# Side-chain swaps in a minibinder for a pigeon pea Pol polyprotein

The target, from the retrovirus-related Pol polyprotein of transposon TNT 1-94 in Cajanus cajan: MKAHLKPLLLTLMIKGHKVNKVLVNGGVVINILPRTMLKRFGKILVDLKPHNILISDYAGKSSQPEGMILLDVEKGTVKRTTMFIVTPSKANFNVLLGREWIHGVGAVSSNVHQKIFFCNDDEGLEVLDADQKEYEVGMYFADQ

The starting minibinder, 89 residues long: LKFTPKEIAERLKKKLERKGFKVESVIEFKDENGPVVILIMEDKKGNQIIALIDSKYVHLLIIRKEGDDFKVKSIYISAKDFEKALEKD

Backbone model:
Amino acid sequence: MKAHLKPLLLTLMIKGHKVNKVLVNGGVVINILPRTMLKRFGKILVDLKPHNILISDYAGKSSQPEGMILLDVEKGTVKRTTMFIVTPSKANFNVLLGREWIHGVGAVSSNVHQKIFFCNDDEGLEVLDADQKEYEVGMYFADQ
Amino acid sequence: LKFTPKEIAERLKKKLERKGFKVESVIEFKDENGPVVILIMEDKKGNQIIALIDSKYVHLLIIRKEGDDFKVKSIYISAKDFEKALEKD
């Protein structure tokens, strides 16, 4: 079994706003934006575009239809207009950046090293450190 | 309030392994509301199930690969109701 990984968390700019608790994980194929984040970017549900999103009911609890949105994501020298699947609220992260973003910006992420590496064609390697905020770091000192 | 998020994740993992999913990643941390587990599982077709589990709620994202695109279901359920559902399966 693969070992439990310390989360890779960043603070970065999305649509010109500083956003913390951005979870970066290459195990997830899509990027995820919790619905509650929409108003932070001045967006509402009518701004969403339909996407291939199925609505299901489990044990009588249903999710509302969501959609997709394009937002500019920027960190260091990297900027990319990025597609997010908008999901119902209550996630324990503000944004999840998955393989779509990681590969889209040409990055390699390392949970073990708590870093993201970008291979810039013109400037070589750019290295970004993950956030080590107190409550996020404290949760993983006792892991195993 | 029978199981911790880690125990819920372990039970879900075992059920999904029987359905052909394998663990892609497990992320554990605490936020201001207590322990959190994110379980990411993937089958050989590239479908994923992502479970975001805390002491109050489970949020499941069910991702089906369809060619170059993905279809996403979202299920949001109380941890208590989810524990009951796990016992039925």
């Amino acid at each position: 079994m693969k070992a439990h990984l310390k989360p890779l968390l960043l603070t970065l700019m999305i649509k010109g706003h500083k956003v913390n608790k951005v979870l970066v994980n290459g195990g997830v194929v899509i990027n995820i934006l919790p619905r509650t984040m929409l108003k932070r970017f001045g967006k509402i549900l009518v701004d969403l575009k339909p996407h291939n999103i199925l609505i299901s009911d489990y044990a009588g609890k249903s999710s509302q239809p969501e959609g997709m949105i394009l937002l500019d994501v920027e960190k260091g020298t990297v900027k990319r207009t990025t597609m997010f699947i908008v999901t119902p609220s209550k996630a324990n992260f503000n944004v999840l950046l998955g393989r779509e973003w990681i590969h889209g910006v040409g990055a390699v992420s390392s949970n073990v090293h708590q870093k993201i590496f970008f291979c810039n064609d013109d400037e070589g390697l750019e290295v970004l450190d993950a956030d080590q905020k107190e409550y996020e770091v404290g949760m993983y000192f006792a892991d195993q | 309030l029978k199981f911790t998020p880690k125990e819920i994740a372990e039970r879900l993992k075992k059920k999904l392994e029987r359905k052909g999913f394998k663990v892609e990643s497990v992320i554990e941390f605490k936020d201001e509301n207590g322990p959190v587990v994110i379980l990411i599982m993937e089958d050989k077709k590239g479908n994923q199930i992502i479970a975001l589990i805390d002491s109050k709620y489970v949020h499941l994202l069910i991702i089906r690969k369809e060619g170059d695109d993905f279809k996403v279901k979202s299920i949001y359920i109380s941890a208590k109701d989810f524990e009951k559902a796990l016992e039925k399966d």

The target site includes a loop around Gly27 to Ile30, another from Pro88 to Phe93, a strand from Val137 to Phe141 and the helical residue Arg99. Every structure and effect on binding described here is computed, not measured.

Each mutant is made from the best design so far and compared with it. Initially that is the starting binder, which the prediction cannot place reliably on the target.

## p.Leu52Glu/p.Phe70Gly/p.Val72Pro

How would binding shift with these swaps?

Result: It is predicted to weaken, so the swaps are dropped. Neither design docks reliably, leaving no contacts to compare. All three swaps remove hydrophobic side chains from binder strands, and glycine and proline generally suit strands poorly, so the fold may suffer.

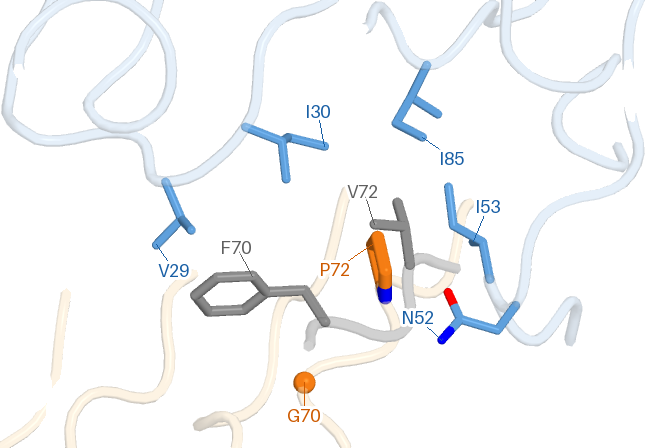
Binder swaps p.Val72Pro and p.Phe70Gly near target Val29, Ile30 and Ile53, with old side chains gray, new ones orange and target residues blue. Here and below, any dashes link polar atoms that lie close in one sampled model; the description keeps to bonds found in a majority of the models.

## p.Glu28Trp

Would this swap help or hurt the interaction?

Result: Neither, really, in the prediction. A large aromatic replaces an acid in the binder's first strand, but the placement stays uncertain and the swap is not kept.

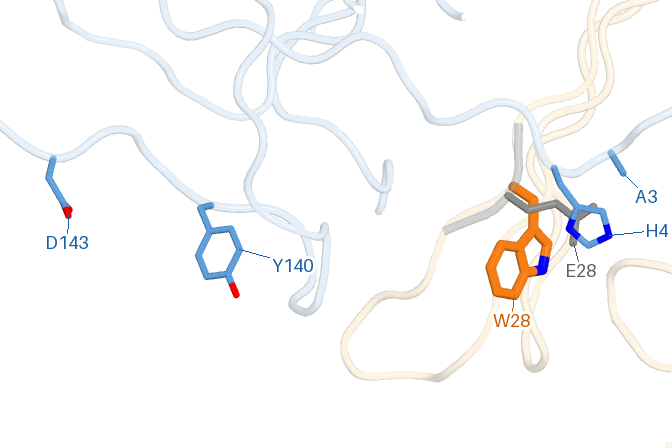
Binder swap p.Glu28Trp with target His4, Tyr140 and Asp143.

## p.Phe29Met/p.Glu42Leu/p.Ala85Gly

Do these swaps make a weaker binder?

Result: Yes, a weaker one is predicted, and it is set aside. The binder's first strand loses a ring, its second loses a charge, and a helix gains a flexible glycine. Without a dependable pose, the cause remains open.

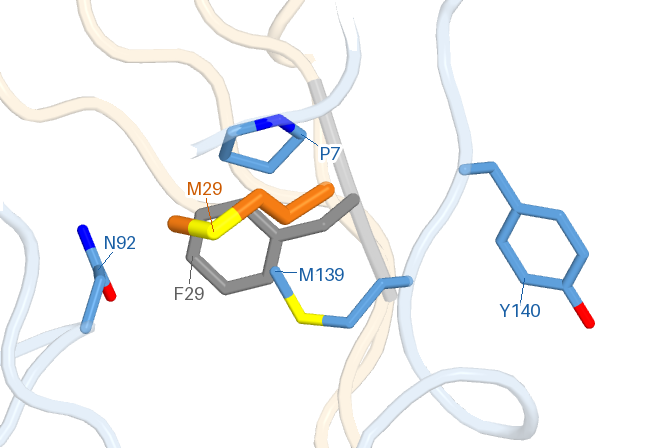
Binder swap p.Phe29Met with target Pro7, Asn92 and Met139.

## p.Ile75Phe

Tell me if this swap compromises binding.

Result: No, predicted binding is about the same. Trading a branched side chain for a ring in the binder's fifth strand leaves the docking unresolved, and Ile75 stays.

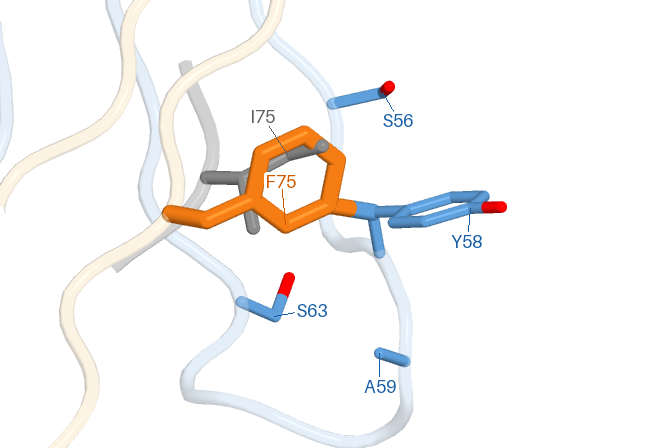
Binder swap p.Ile75Phe with target Ser56, Tyr58 and Ala59.

## p.Val36Thr

Does this swap strengthen or weaken the complex?

Result: It strengthens the modelled complex, and this mutant becomes the best design so far. A credible pose appears, with binder Thr36, in the second strand, hydrogen bonding to target Asn92. Threonine keeps valine's strand-friendly branched shape while replacing a methyl with a hydroxyl. That polar partner for the asparagine plausibly helps settle the binder in place.

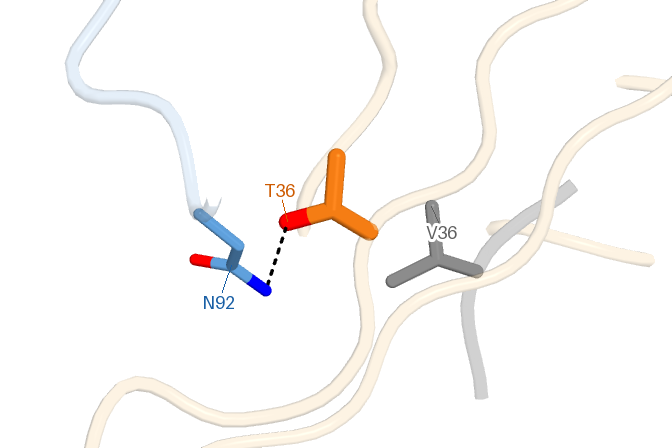
Binder swap p.Val36Thr with target Asn92.

## p.Asp31Asn/p.Leu61Val/p.Phe82Gln

What is your best estimate of how these swaps affect binding?

Result: They weaken it, by this computed estimate, and are dropped. The pose becomes uncertain again. Beforehand, binder Asp31 rests against target Asn92, and binder Leu61 against target Ile32 and Thr87. A shorter valine may not reach that far, though losing the loop's charge could also matter. Binder Phe82 has no lasting target contact but might support the fold.

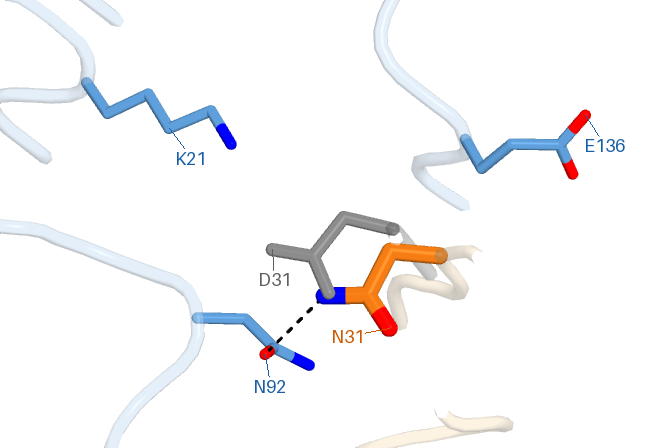
Binder swap p.Asp31Asn with target Lys21, Asn92 and Glu136.

## p.Glu24Lys

How would binding shift with this charge reversal?

Result: It would probably not shift, and the swap is not adopted here. Binder residue 24, in the first strand, touches target Gly27 either way, but lysine brings a positive charge near target Arg99. Elsewhere, binder His59 gains contact with target Ser89, while binder Tyr76 leaves target Pro88.

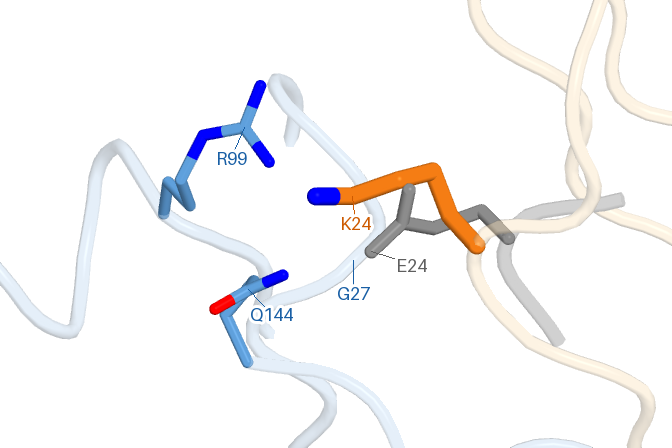
Binder swap p.Glu24Lys with target Gly27, Arg99 and Gln144.

## p.Asp54Glu/p.His59Asn/p.Phe70Leu

Would these swaps help or hurt the interaction?

Result: They are predicted to help, and all three carry forward. Binder Asp54, in a loop, only grazes target Lys90, whereas the longer Glu54 meets target Ala91 and hydrogen bonds to the Asn92 backbone. Binder Asn59 keeps histidine's contact with target Pro88 but loses Thr87. Binder Leu70 covers target Val29, as phenylalanine did.

The pose shifts, bringing binder Ile50 against target Ile30, while binder Val23 and Val26 lose their hold on target Ala142 and Tyr140. Glutamate's reach is a plausible contributor, but no swap is tested alone.

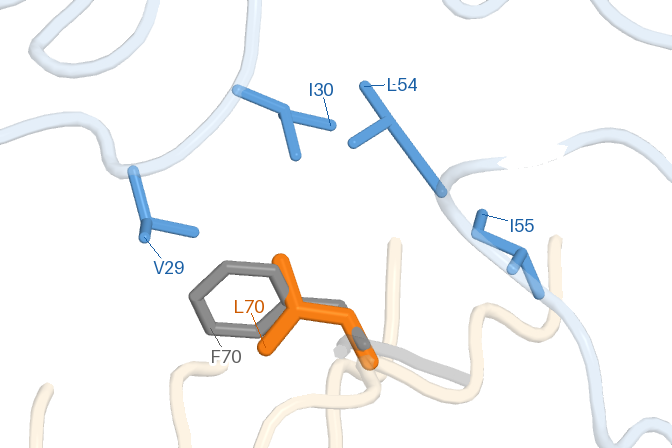
Binder swap p.Phe70Leu with target Val29, Ile30 and Leu54, the old binder laid onto the new pose.

## p.Lys71His

Does this swap make a weaker binder?

Result: Not weaker, just equivalent in the model, so Lys71 stays. In the binder's fifth strand, lysine brushes target Ile55, while histidine leans on target Asn52. This exchange of contacts appears to matter little.

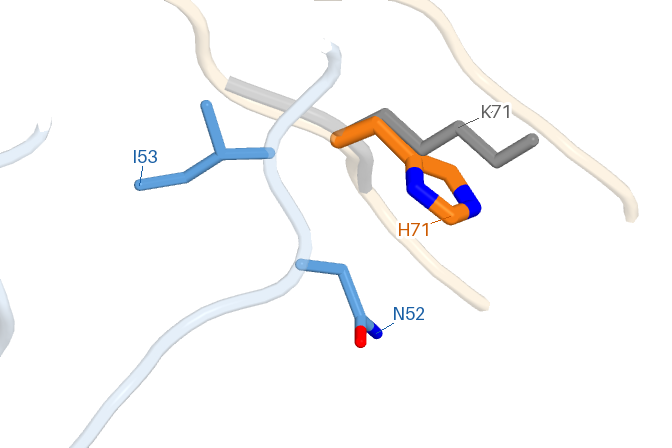
Binder swap p.Lys71His with target Asn52 and Ile53, the old binder laid onto the new pose.

## p.Glu24Lys/p.Phe29Leu

Tell me if this pair compromises binding.

Result: It doesn't; predicted binding strengthens, and the pair joins the best design so far. Binder Leu29 keeps phenylalanine's contacts with target Asn92 and Phe93, and trades Leu23 for Val137. Binder Lys24 still touches target Gly27, but gives up glutamate's salt bridge to target Lys2 and sits near Arg99.

As the pose shifts, binder Glu28 pairs its backbone with target Gly138, and binder Leu52 meets target Ser89. Binder Asp31 loses a salt bridge to target Lys21, and binder Glu54 its bond to the target's Asn92 backbone. The smaller leucine may let the strands settle together. The lysine swap alone was neutral, but on an earlier design, so credit remains uncertain.

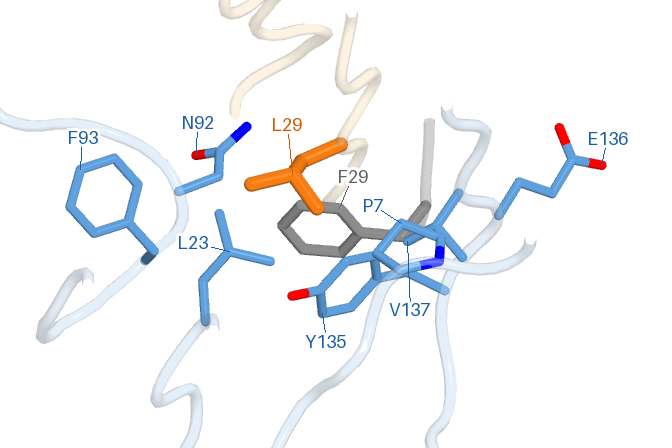
Binder swap p.Phe29Leu with target Leu23, Asn92, Phe93 and Val137.

## p.Glu54Tyr/p.Ile63Val/p.Ile77Phe

Do these swaps strengthen or weaken the complex?

Result: They do neither in the prediction, and are not kept. Binder Glu54 hydrogen bonds to target Ser89 and the backbone of Lys90 and Ala91; tyrosine simply lies against Ser89 and Ala91. Binder Val63 retains isoleucine's contacts with target Val29 and Ile30, while binder Phe77 loses those with target Tyr58 and Ala59. New contacts, including binder Leu29 with target Leu23, may offset the losses.

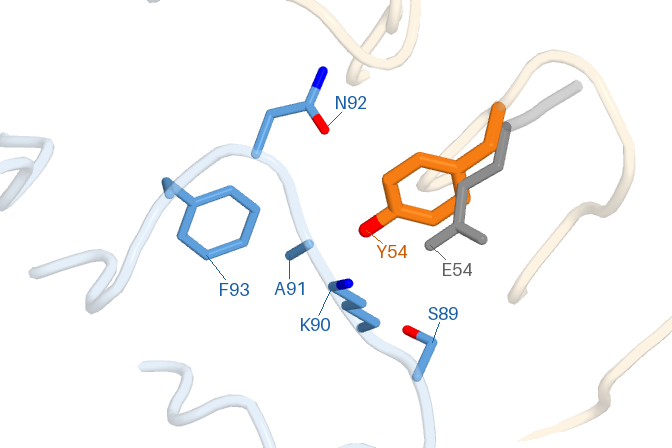
Binder swap p.Glu54Tyr with target Ser89, Lys90 and Ala91.

## p.Asp69Gly

What is your best estimate of how this swap affects binding?

Result: It preserves binding, by this computed estimate, and Asp69 stays. Neither side of the swap engages the target consistently from this fifth-strand position. Small gains elsewhere, such as a salt bridge from binder Asp31 to target Lys21, bring no clear benefit.

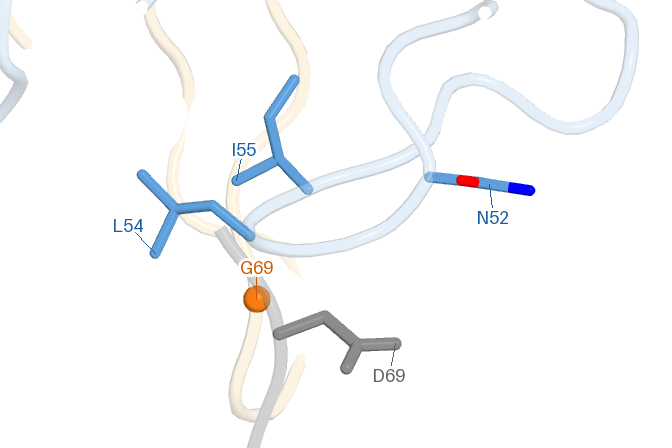
Binder swap p.Asp69Gly with target Asn52, Leu54 and Ile55.

## p.Leu29Tyr/p.Tyr57Phe

How would binding shift with this pair?

Result: It would likely weaken, so both swaps are dropped. Binder Tyr29 keeps contact with target Asn92 and Val137 and adds a hydrogen bond to the Asn92 backbone, but loses leucine's contact with Phe93. Binder residue 57 stays clear of the target either way. A bulky polar ring may fit position 29 poorly, although that swap is not isolated.

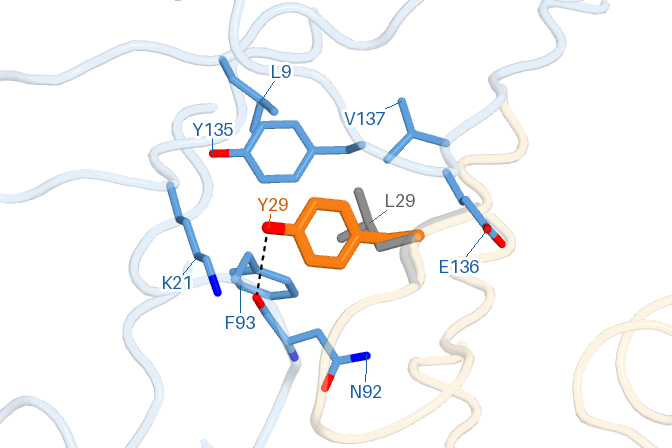
Binder swap p.Leu29Tyr with target Asn92, Phe93 and Val137.

## p.Lys71Leu

Would this swap help or hurt the interaction?

Result: Neither, as modelled, and it is not kept. Binder Lys71 now lies against target Asn52; leucine turns to target Leu54 instead, and binder Val72 picks up target Ile53. With histidine also neutral, position 71 seems tolerant.

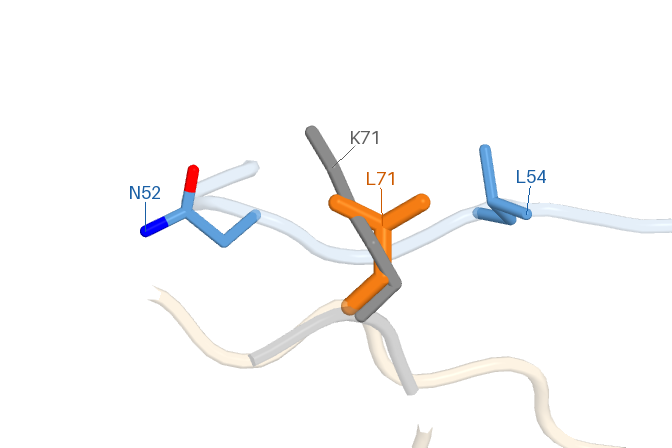
Binder swap p.Lys71Leu with target Asn52 and Leu54.

## p.Ile27Trp

Does this swap make a weaker binder?

Result: Yes, a far weaker one is predicted, and Ile27 stays. This first-strand isoleucine nestles against target Leu23, Asn25 and Met139. Tryptophan abandons them for target Leu5, Lys6, Pro7 and Tyr140. The ring is probably too large for the original niche, and its new neighbours do not compensate.

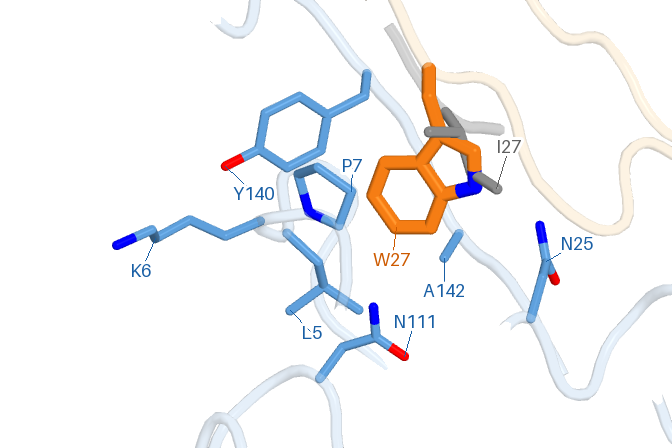
Binder swap p.Ile27Trp with target Leu5, Lys6, Pro7 and Tyr140.

## p.Val23Thr/p.Ile27Gln/p.Lys30Glu

Tell me if these swaps compromise binding.

Result: Yes, predicted binding is compromised, and all are dropped. Binder Val23 contacts target Ala142, whereas threonine only skims Asp143. Binder Gln27 keeps target Leu23 and hydrogen bonds to Asn25, but loses Met139. At binder position 30, the backbone hydrogen bond with target Glu136 disappears, perhaps because the two glutamates repel. The first strand seems to loosen, with no single swap identifiable as the cause.

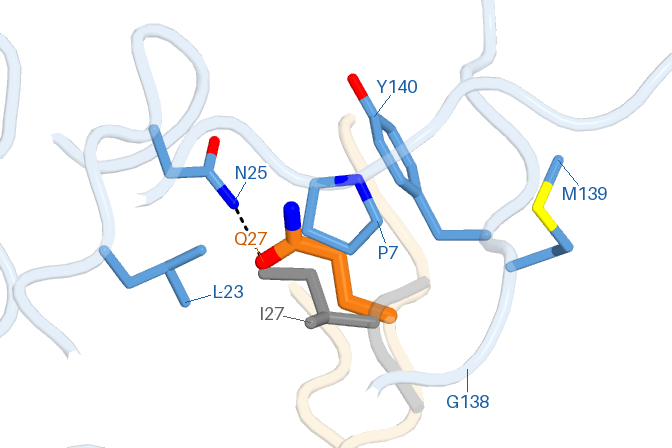
Binder swap p.Ile27Gln with target Leu23, Asn25 and Met139.

## p.Val23Ala

Does this swap strengthen or weaken the complex?

Result: It strengthens the modelled complex and is kept. Binder Ala23 sits against target Phe141, where valine met Ala142. Backbone hydrogen bonds form from binder Lys24 to target Asp143 and from binder Val26 to target Phe141, although binder Ile27 slips off target Asn25. Trimming the side chain probably lets the two backbones draw closer.

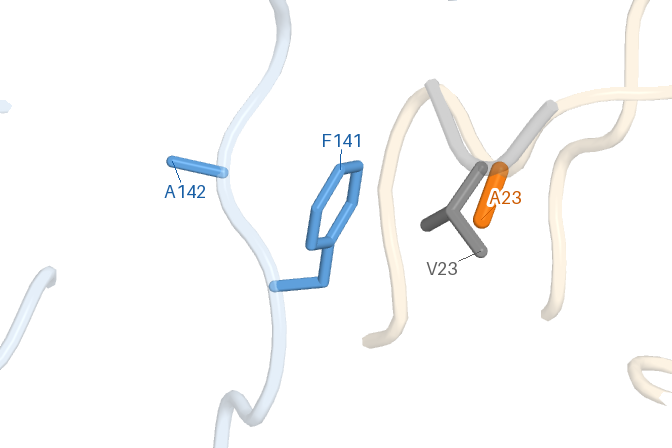
Binder swap p.Val23Ala with target Phe141 and Ala142.

## The final design

The best design overall carries p.Val23Ala/p.Glu24Lys/p.Phe29Leu/p.Val36Thr/p.Asp54Glu/p.His59Asn/p.Phe70Leu. Its interface is confidently modelled, and its predicted binding is far better than the starting binder's.

Its sequence: LKFTPKEIAERLKKKLERKGFKAKSVIELKDENGPTVILIMEDKKGNQIIALIESKYVNLLIIRKEGDDLKVKSIYISAKDFEKALEKD

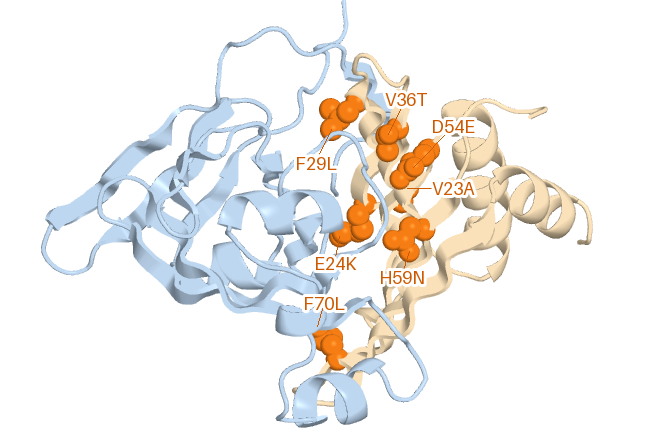
The final complex, with the target pale blue, the binder pale orange and side chains that differ from the start as orange spheres.

## What this target wants from a binder

The predictions favor a first strand that pairs with the target's backbone, joining binder residues 24, 26, 28 and 30 to target Asp143, Phe141, Gly138 and Glu136. Its side chains do best when compact and nonpolar: alanine at 23, isoleucine at 27 against target Pro7 and Leu23, and leucine at 29 against target Phe93 and Val137.

Along the target's Pro88 to Phe93 loop, the models favor polar partners. Binder Thr36 bonds to target Asn92, and binder Glu54 to target Ser89 and the Lys90 backbone, though a mutant with Tyr54 fares about as well.

Aliphatic side chains supply much of the remaining modelled interface. Binder Ile38 and Leu52 meet target Phe93, binder Ile40, Ile50, Ile63 and Leu70 cover target Val28 to Ile30, and binder Leu61 reaches target Ile32 and Thr87. Binder Glu42 adds a salt bridge to target Arg99.

The predictions argue most clearly against tryptophan at binder position 27. Tyrosine at 29, glutamine at 27, glutamate at 30 and valine at 61 also merit caution, though each appears only alongside other swaps. The swaps tried at binder positions 69 and 71 offer little either way.